How do you grip a surface where aromatic rings sit beside charged side chains and a glycine-rich loop that offers little except backbone? The rings invite nonpolar packing, while the polar groups need partners if they are to give up their water. That is the problem posed by this site on an NlpC/P60 family protein from Actinomycetes, and our binder is an antibody Fv. Every structure and every effect on binding here is a computer prediction, not a measurement.

The target: MASPAQGTTLTRAEKVRHAYRIARNQLGDPYRYGAAGPRAFDCSGLSYYSYHRAGFWRLPRTSSRQARFARHIHRSRMRLGDLVFFYGGGGVYHVAMFAGWHNGHRIIIHSPHPGARVRRERIWTQNWFAGTLR

The starting Fv: VH: EVQLVESGPGLVQPSQSLSITCTVSGFSLDRFIDHWVRQSPGKGLEWLGVIWGVGDENYNAAFISRLSITKDNSKSQVFFKMNSLQPNDTAVYYCDRLDLVSSGITYWGQGTLVTVSA VL: DVLMTQSPLSLPVSLGDQASISCRSSQTVLDGHGHDMLEWYLQKPGQSPKLLIYKNPNRAYGVPDRFSGSGSGTDFTLKISRVEAEDLGVYYCFQPMYSPQTFGGGTKLEIK

Backbone model:
Amino acid sequence: MASPAQGTTLTRAEKVRHAYRIARNQLGDPYRYGAAGPRAFDCSGLSYYSYHRAGFWRLPRTSSRQARFARHIHRSRMRLGDLVFFYGGGGVYHVAMFAGWHNGHRIIIHSPHPGARVRRERIWTQNWFAGTLR
Amino acid sequence: EVQLVESGPGLVQPSQSLSITCTVSGFSLDRFIDHWVRQSPGKGLEWLGVIWGVGDENYNAAFISRLSITKDNSKSQVFFKMNSLQPNDTAVYYCDRLDLVSSGITYWGQGTLVTVSA
Amino acid sequence: DVLMTQSPLSLPVSLGDQASISCRSSQTVLDGHGHDMLEWYLQKPGQSPKLLIYKNPNRAYGVPDRFSGSGSGTDFTLKISRVEAEDLGVYYCFQPMYSPQTFGGGTKLEIK
């Protein structure tokens, strides 16, 4: 859809918020390994699709590469749509998008695993870090 | 290649503070995650806490009242401080690092023995 | 705290044998995303621990395929198909999911 206003330039922060809204529109879409939309996603496929459509054409495809690409920020500075990277001893294994707070808990939106659908939920572990393209 | 070296005091008197410096060689900015672990005969391996290169930190609740982990990225150093040591704090202390720039691999230091005199 | 219980405490073997080491967690380490958040480490004498398996059953970089992880939820097994001298040492399981993160008590793999 064409921009509603000629000459309006979105800031990087506004584009990140737009990526969040795109991801939100994918709620309920199924997980599929290797998929990046428009109807199915793996974890990094959701962030890839959402950010590319929001104007971040250089975001890489895999969660590990997205983690290296994004600027790491203190978790208190996350805004809607910023990236949440999950890690263990072997490195980054999963990515989600920050979806705000609910009852004092940080919420993400993501495409979690085979058999699941894009959904919101609480962060379940302590081993994560935040990244932004803002 | 990333290498980690722990530098500590060796011997500490009871009730005093322990300070250990983990120095990292190789290229590292603020894109790292460092965990601290100790190993003792009586308790085996114990996870103590973590610091992120951007300054987030989290501690094992059993140690939170006396443990502080800080960093100086310009010197490629992470600092581990624990207060009010007792003899049962005698252990080998390790830092380990997940390097988020190049490898995505975890590296462990060689460890440093800290003995708290009885 | 999540208790990680390993068995056996000591496992004597001959070189070339298959070895199996068990780890049980007091709470499930299967996350809501189908990942078993369980790691295995080997500590050789005089060395720091080295990662073998992460997000069970994934082998870490450079770890030979004679090492394999299995199990899910609360019960896990590390298998070594053909024990070599370089495999001797103490094996630890570890859960990074719950705070505090916790290790098992160790299993010493040693020559008969």

Numbering runs sequentially along each chain. Antibody residues are marked heavy or light, and the rest belong to the target. Each mutant is compared with the baseline, the best design so far.

The mutant with leucine in place of both heavy Ile33 and light Tyr54 should bind less avidly than the starting baseline. Heavy Ile33, in CDR-H1, lies against Tyr87 and Phe129, but leucine reaches only Tyr87, and nearby heavy residues lose packing on His72. The light framework leucine still covers Gly90, so I suspect the heavy side, where moving a branch point may disturb the fit.

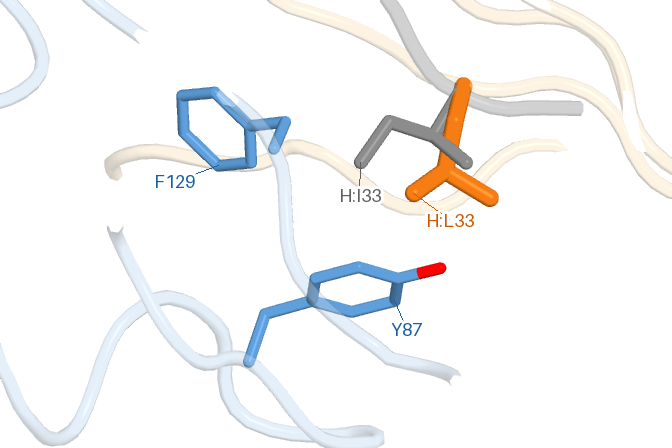
Leucine in place of heavy Ile33 beside Tyr87 and Phe129, with the old side chain gray, the new one orange and target residues blue. These views use one predicted model apiece and draw its polar contacts as dashes; the text follows the consensus of the predictions, so the two can differ.

Here's my read on alanine in place of heavy Asn58 with valine in place of light Tyr54: probably no real difference in affinity. Alanine gives up CDR-H2's hydrogen bond to Gln126, while valine sits on Gly90 as tyrosine does. Neither that bond nor the ring seems essential, and the baseline stays.

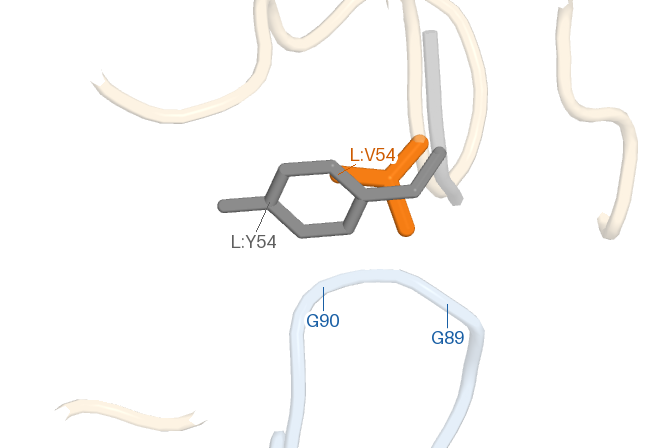
Valine in place of light Tyr54, near Gly89 and Gly90.

Threonine in place of heavy Leu100, glutamate in place of light Asp31 and alanine in place of light Glu39 give a predicted affinity that is compromised. In CDR-H3, threonine trades His72 for Tyr87 and a backbone hydrogen bond with Val92. The CDR-L1 mutations remove hydrogen bonds to Trp124 and the Gly89 backbone, and heavy Thr106 lets go of Gly89 too. The gains apparently fail to cover the losses.

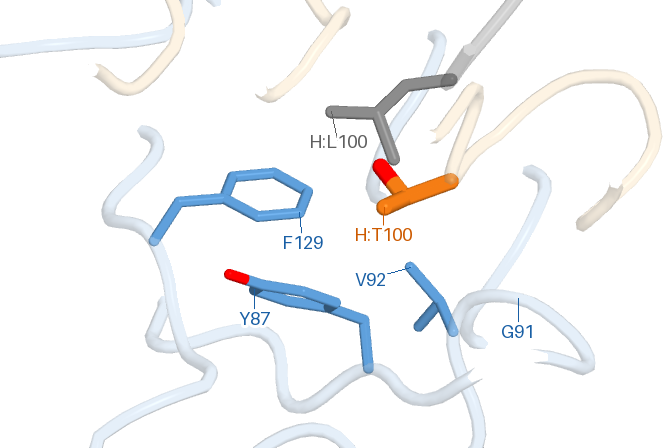
Threonine in place of heavy Leu100 near Tyr87, Val92 and Phe129, with the old binder laid onto the new pose.

The mutant with aspartate in place of heavy Ile33, phenylalanine in place of heavy Leu100 and serine in place of heavy Gly104 should bind far less avidly. No reliable pose emerges, so there are no new contacts to read. Burying a carboxylate against Tyr87 and Phe129 could be costly, though the mutations can't be separated.

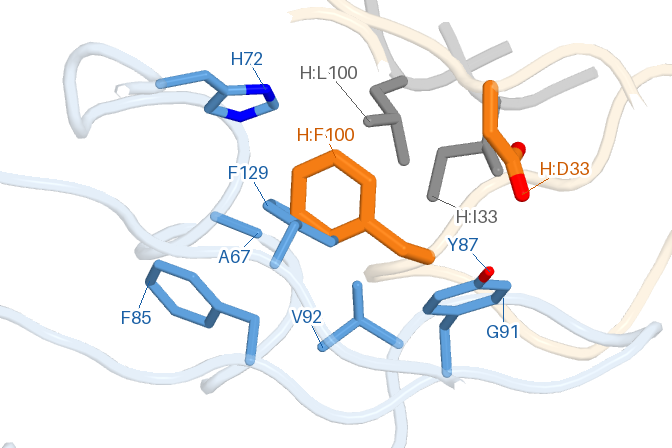
Phenylalanine in place of heavy Leu100 and aspartate in place of heavy Ile33, laid onto the earlier pose near His72, Tyr87 and Phe129.

My read on asparagine in place of light His33, glutamine in place of light Glu39 and threonine in place of light Tyr98: probably no real change in affinity. Asparagine keeps Pro112 and Trp124 and adds His94, but loses His113 and the hydrogen bond to Glu121. Glutamine drops the Gly89 bond, and threonine, in CDR-L3, only grazes the target. New hydrogen bonds to Tyr87 and Thr125 elsewhere may compensate. The baseline stays.

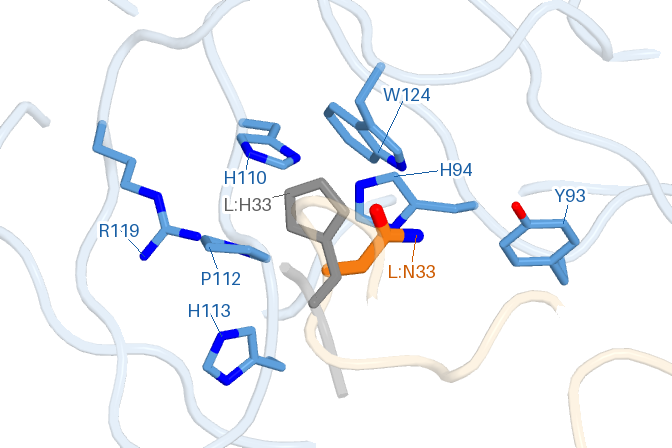
Asparagine in place of light His33, near His94, Pro112, His113 and Trp124.

With lysine in place of heavy Leu100, glutamate in place of heavy Gly104 and serine in place of light Gly32, predicted affinity is badly compromised. Lysine still packs on His72 and Phe129 and even hydrogen bonds to His72, but its neighbor heavy Arg31 loses its hold on the Arg68 and Ala70 backbone. Glutamate finds no partner, and the light backbone bond to Arg119 disappears. Poorly satisfied charges are a plausible cause.

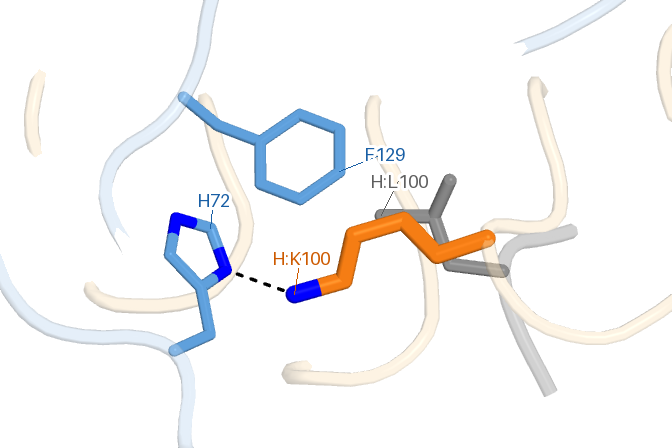
Lysine in place of heavy Leu100, beside His72 and Phe129.

The mutant with threonine in place of heavy Arg31 and arginine in place of heavy Thr106 should bind about as well as the baseline, which stays. Heavy Arg31's hydrogen bonds to His72 and the backbone of Ala67, Arg68 and Ala70 give way to packing on Phe129, and the new arginine leaves Gly89. Fresh packing by heavy Leu98 and Leu100 may offset this, or those polar bonds may be worth little more than bonds to water.

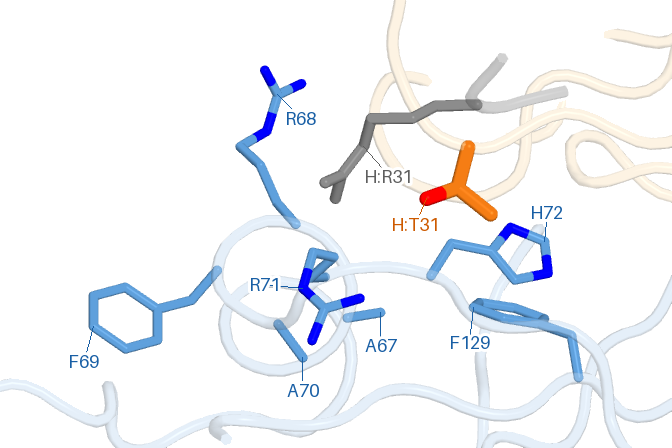
Threonine in place of heavy Arg31, near Ala67, Arg68, Ala70, His72 and Phe129.

My read on leucine in place of light Gly32, tyrosine in place of light Glu39 and asparagine in place of light Ser99: probably a large loss in affinity. The complex has no dependable pose. In the baseline, the glycine's backbone bonds to His113 and Arg119 and the glutamate reaches Gly89, so crowding at either spot is my guess.

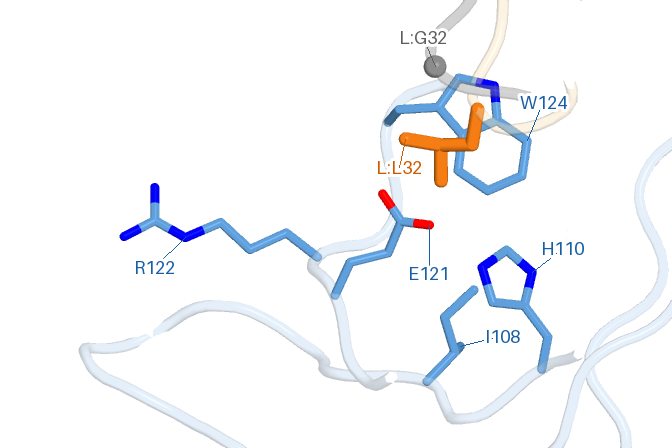
Leucine in place of light Gly32, laid onto the earlier pose near His110, Glu121 and Trp124.

Isoleucine in place of heavy Thr106 and valine in place of light Pro96 give a predicted affinity that is improved. Isoleucine swaps a hydrogen bond to Gly89 for packing against it, and light Tyr54 joins in. With no side chain in the way, glycine can let a nonpolar group lie close. Valine, like proline, only brushes Thr125 and Asn127, but nearby light Ser99 gains a hydrogen bond to Gln126. Both mutations enter the baseline.

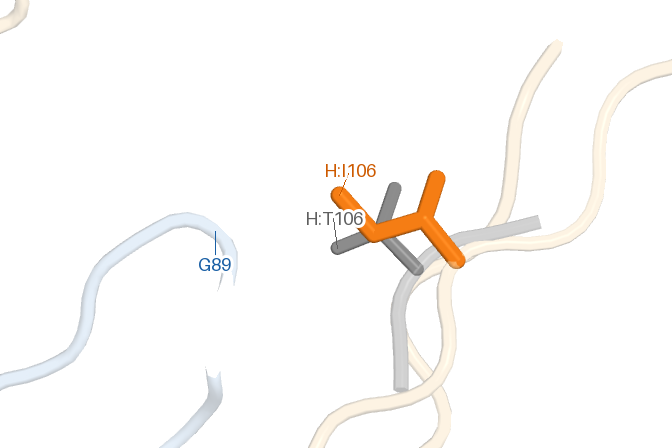
Isoleucine in place of heavy Thr106, beside Gly89.

The mutant with lysine in place of heavy Asp56 and tryptophan in place of light His35 should bind much less avidly. The CDR-H2 aspartate hydrogen bonds to His74 and engages Arg75 through both its backbone and a salt bridge. Lysine keeps only packing on His74 and brings like charges together. Tryptophan retains Tyr93 and adds His94, making the charge reversal the likelier culprit.

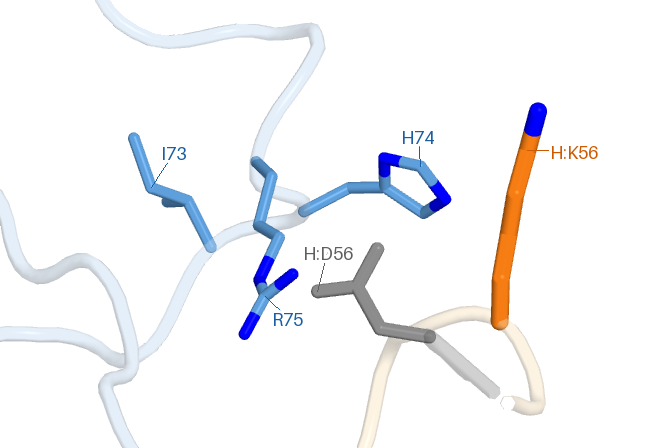
Lysine in place of heavy Asp56, near Ile73, His74 and Arg75.

My read on aspartate in place of light Gly32 with phenylalanine in place of light Met37: probably a loss in affinity. Aspartate forfeits the backbone hydrogen bond to His113 and puts an acid in the loop facing Glu121, which may be unfavorable. Phenylalanine meets Tyr93 just as methionine does, gaining no new partner.

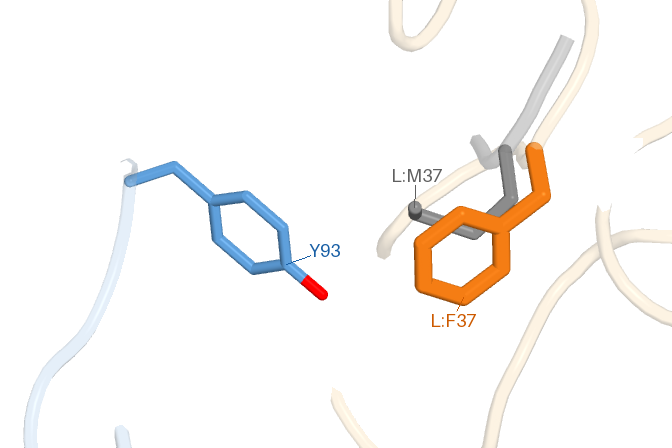
Phenylalanine in place of light Met37, beside Tyr93.

Lysine in place of both heavy Ser102 and light His35 gives a predicted affinity that is severely compromised. Neither lysine settles against the target. The light one abandons histidine's packing on Tyr93, and the heavy one adds positive charge where serine skims Arg68. Heavy-chain contacts with His72 and His74 also slip, suggesting a wider disturbance.

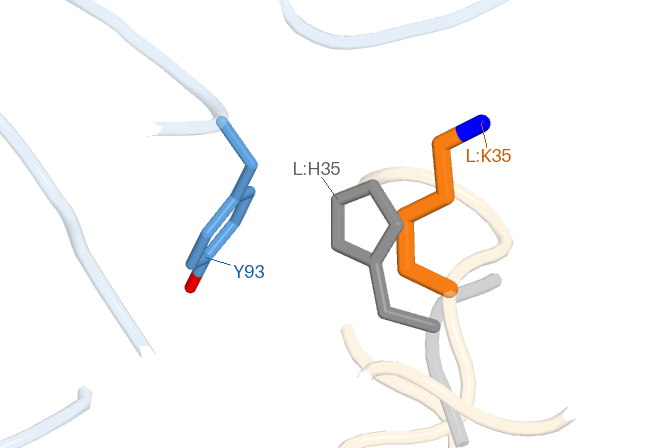
Lysine in place of light His35, near Tyr93.

The mutant with valine in place of heavy Ile33, phenylalanine in place of heavy Leu100 and histidine in place of light Tyr98 should bind more avidly. Phenylalanine keeps leucine's His72 and Phe129 and extends to Tyr87 and Val92, a largely aromatic patch that suits a flat ring. Valine holds Tyr87 and may leave room for that ring, while histidine merely skims Gln126. The same phenylalanine fared badly alongside aspartate and serine, so its company evidently matters. All three mutations join the baseline.

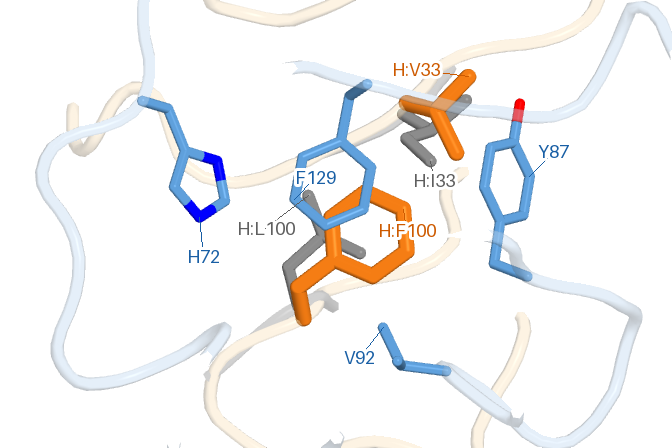
Phenylalanine in place of heavy Leu100 and valine in place of heavy Ile33, among His72, Tyr87, Val92 and Phe129.

My read on tyrosine in place of heavy Asp56, tryptophan in place of heavy Phe100 and aspartate in place of heavy Val101: probably a steep loss in affinity. Tyrosine rests on His74 and Arg75 without any of aspartate's polar bonds. Tryptophan reaches Ala67 but leaves Tyr87, perhaps because it is too large. The new aspartate forms a salt bridge with Arg68, which does not rescue the mutant.

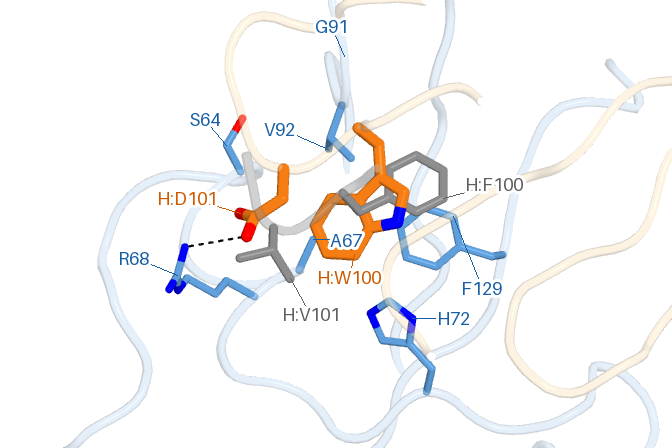
Tryptophan in place of heavy Phe100 and aspartate in place of heavy Val101, near Ala67, Arg68, His72 and Phe129.

Valine in place of heavy Trp52, methionine in place of heavy Val54 and asparagine in place of heavy Ile106 give a predicted affinity that is compromised. In CDR-H2, valine packs on Tyr87 and Phe129 but cannot make tryptophan's hydrogen bonds to Tyr87 and the Trp128 backbone. Methionine loses His74, asparagine leaves Gly89, and heavy Phe100 comes off Tyr87. The cost may be spread over all of these.

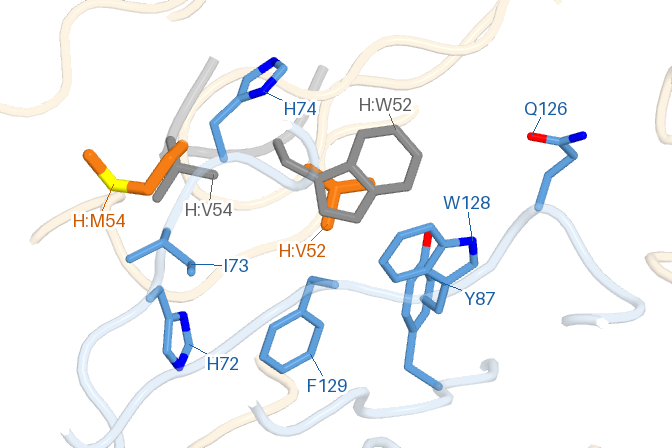
Valine in place of heavy Trp52 and methionine in place of heavy Val54, near His72, His74, Tyr87, Trp128 and Phe129.

The mutant with leucine in place of heavy Trp52, proline in place of light Gly32 and leucine in place of light Met97 should bind more avidly. The heavy leucine also sheds tryptophan's hydrogen bonds, so they appear dispensable, and it packs on Phe129. Where glycine now only brushes His113, proline lies against Trp124 and may stiffen CDR-L1. The light leucine stays peripheral, and contacts with Gln126 thin out. No single mutation can take the credit, and all three pass into the baseline.

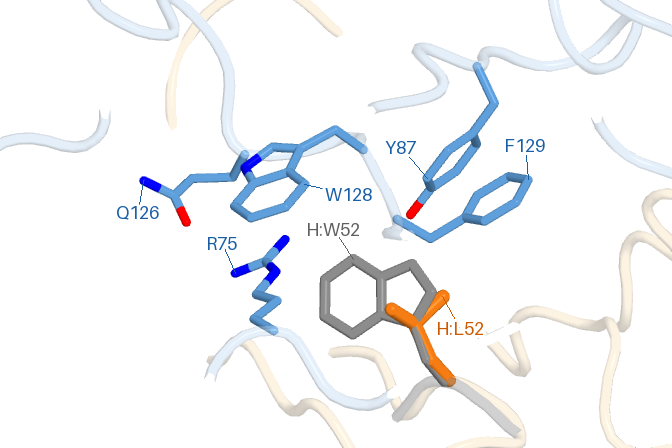
Leucine in place of heavy Trp52, near Tyr87, Trp128 and Phe129.

My read on phenylalanine in place of heavy Val33, tyrosine in place of light His35 and valine in place of light Leu97: probably a loss in affinity. Phenylalanine adds Phe129 to its Tyr87 contact, tyrosine keeps Tyr93, and valine stays at the fringe. CDR-H2 gains hydrogen bonds, but heavy Leu98 leaves Gly91 and light Tyr54 leaves Gly89. The larger ring may pry the binder off the glycine loop, though the contacts don't settle it.

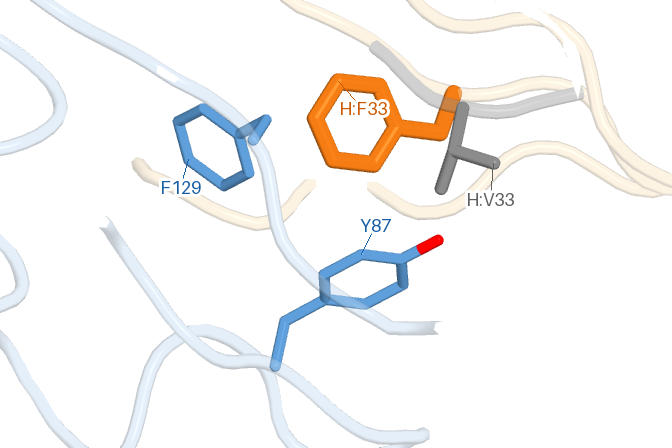
Phenylalanine in place of heavy Val33, beside Tyr87 and Phe129.

The best design overall is therefore the baseline carrying heavy Val33, Leu52, Phe100 and Ile106 with light Pro32, Val96, Leu97 and His98. It has a confidently modelled interface and is predicted to bind far better than the start.

Its sequence: VH: EVQLVESGPGLVQPSQSLSITCTVSGFSLDRFVDHWVRQSPGKGLEWLGVILGVGDENYNAAFISRLSITKDNSKSQVFFKMNSLQPNDTAVYYCDRLDFVSSGIIYWGQGTLVTVSA VL: DVLMTQSPLSLPVSLGDQASISCRSSQTVLDPHGHDMLEWYLQKPGQSPKLLIYKNPNRAYGVPDRFSGSGSGTDFTLKISRVEAEDLGVYYCFQVLHSPQTFGGGTKLEIK

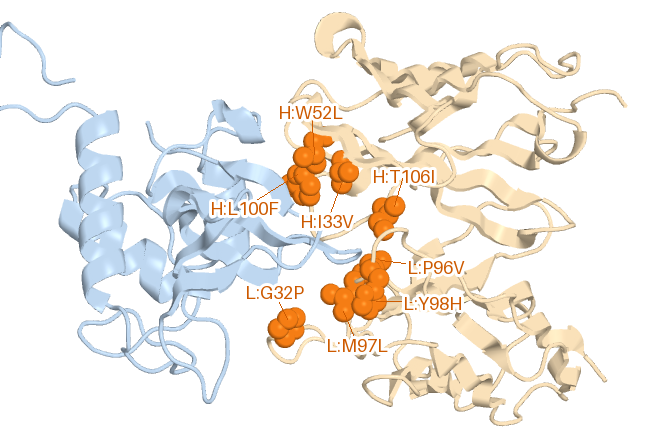
The final complex, with the target pale blue, the binder pale orange and side chains that differ from the start as orange spheres.

So what does this target want? With the caveat that mutations came in groups, the predictions favor well-sized nonpolar side chains around His72, Tyr87 and Phe129: phenylalanine at heavy 100, a small valine at heavy 33 and leucine at heavy 52, flanked by heavy Val54 and Leu98. They favor isoleucine at heavy 106 against Gly89, proline at light 32 against Trp124, and keeping light His35 and Met37 on Tyr93. Among polar contacts, heavy Asp56 facing His74 and Arg75 looks most worth preserving, while heavy Arg31, heavy Asn58 and light His33 appear replaceable.

The predictions argue against charges in the aromatic patch, lysines near Arg68 or Arg75, and extra bulk at heavy 33 or beyond phenylalanine at heavy 100. Here, a close fit seems to count for more than another hydrogen bond.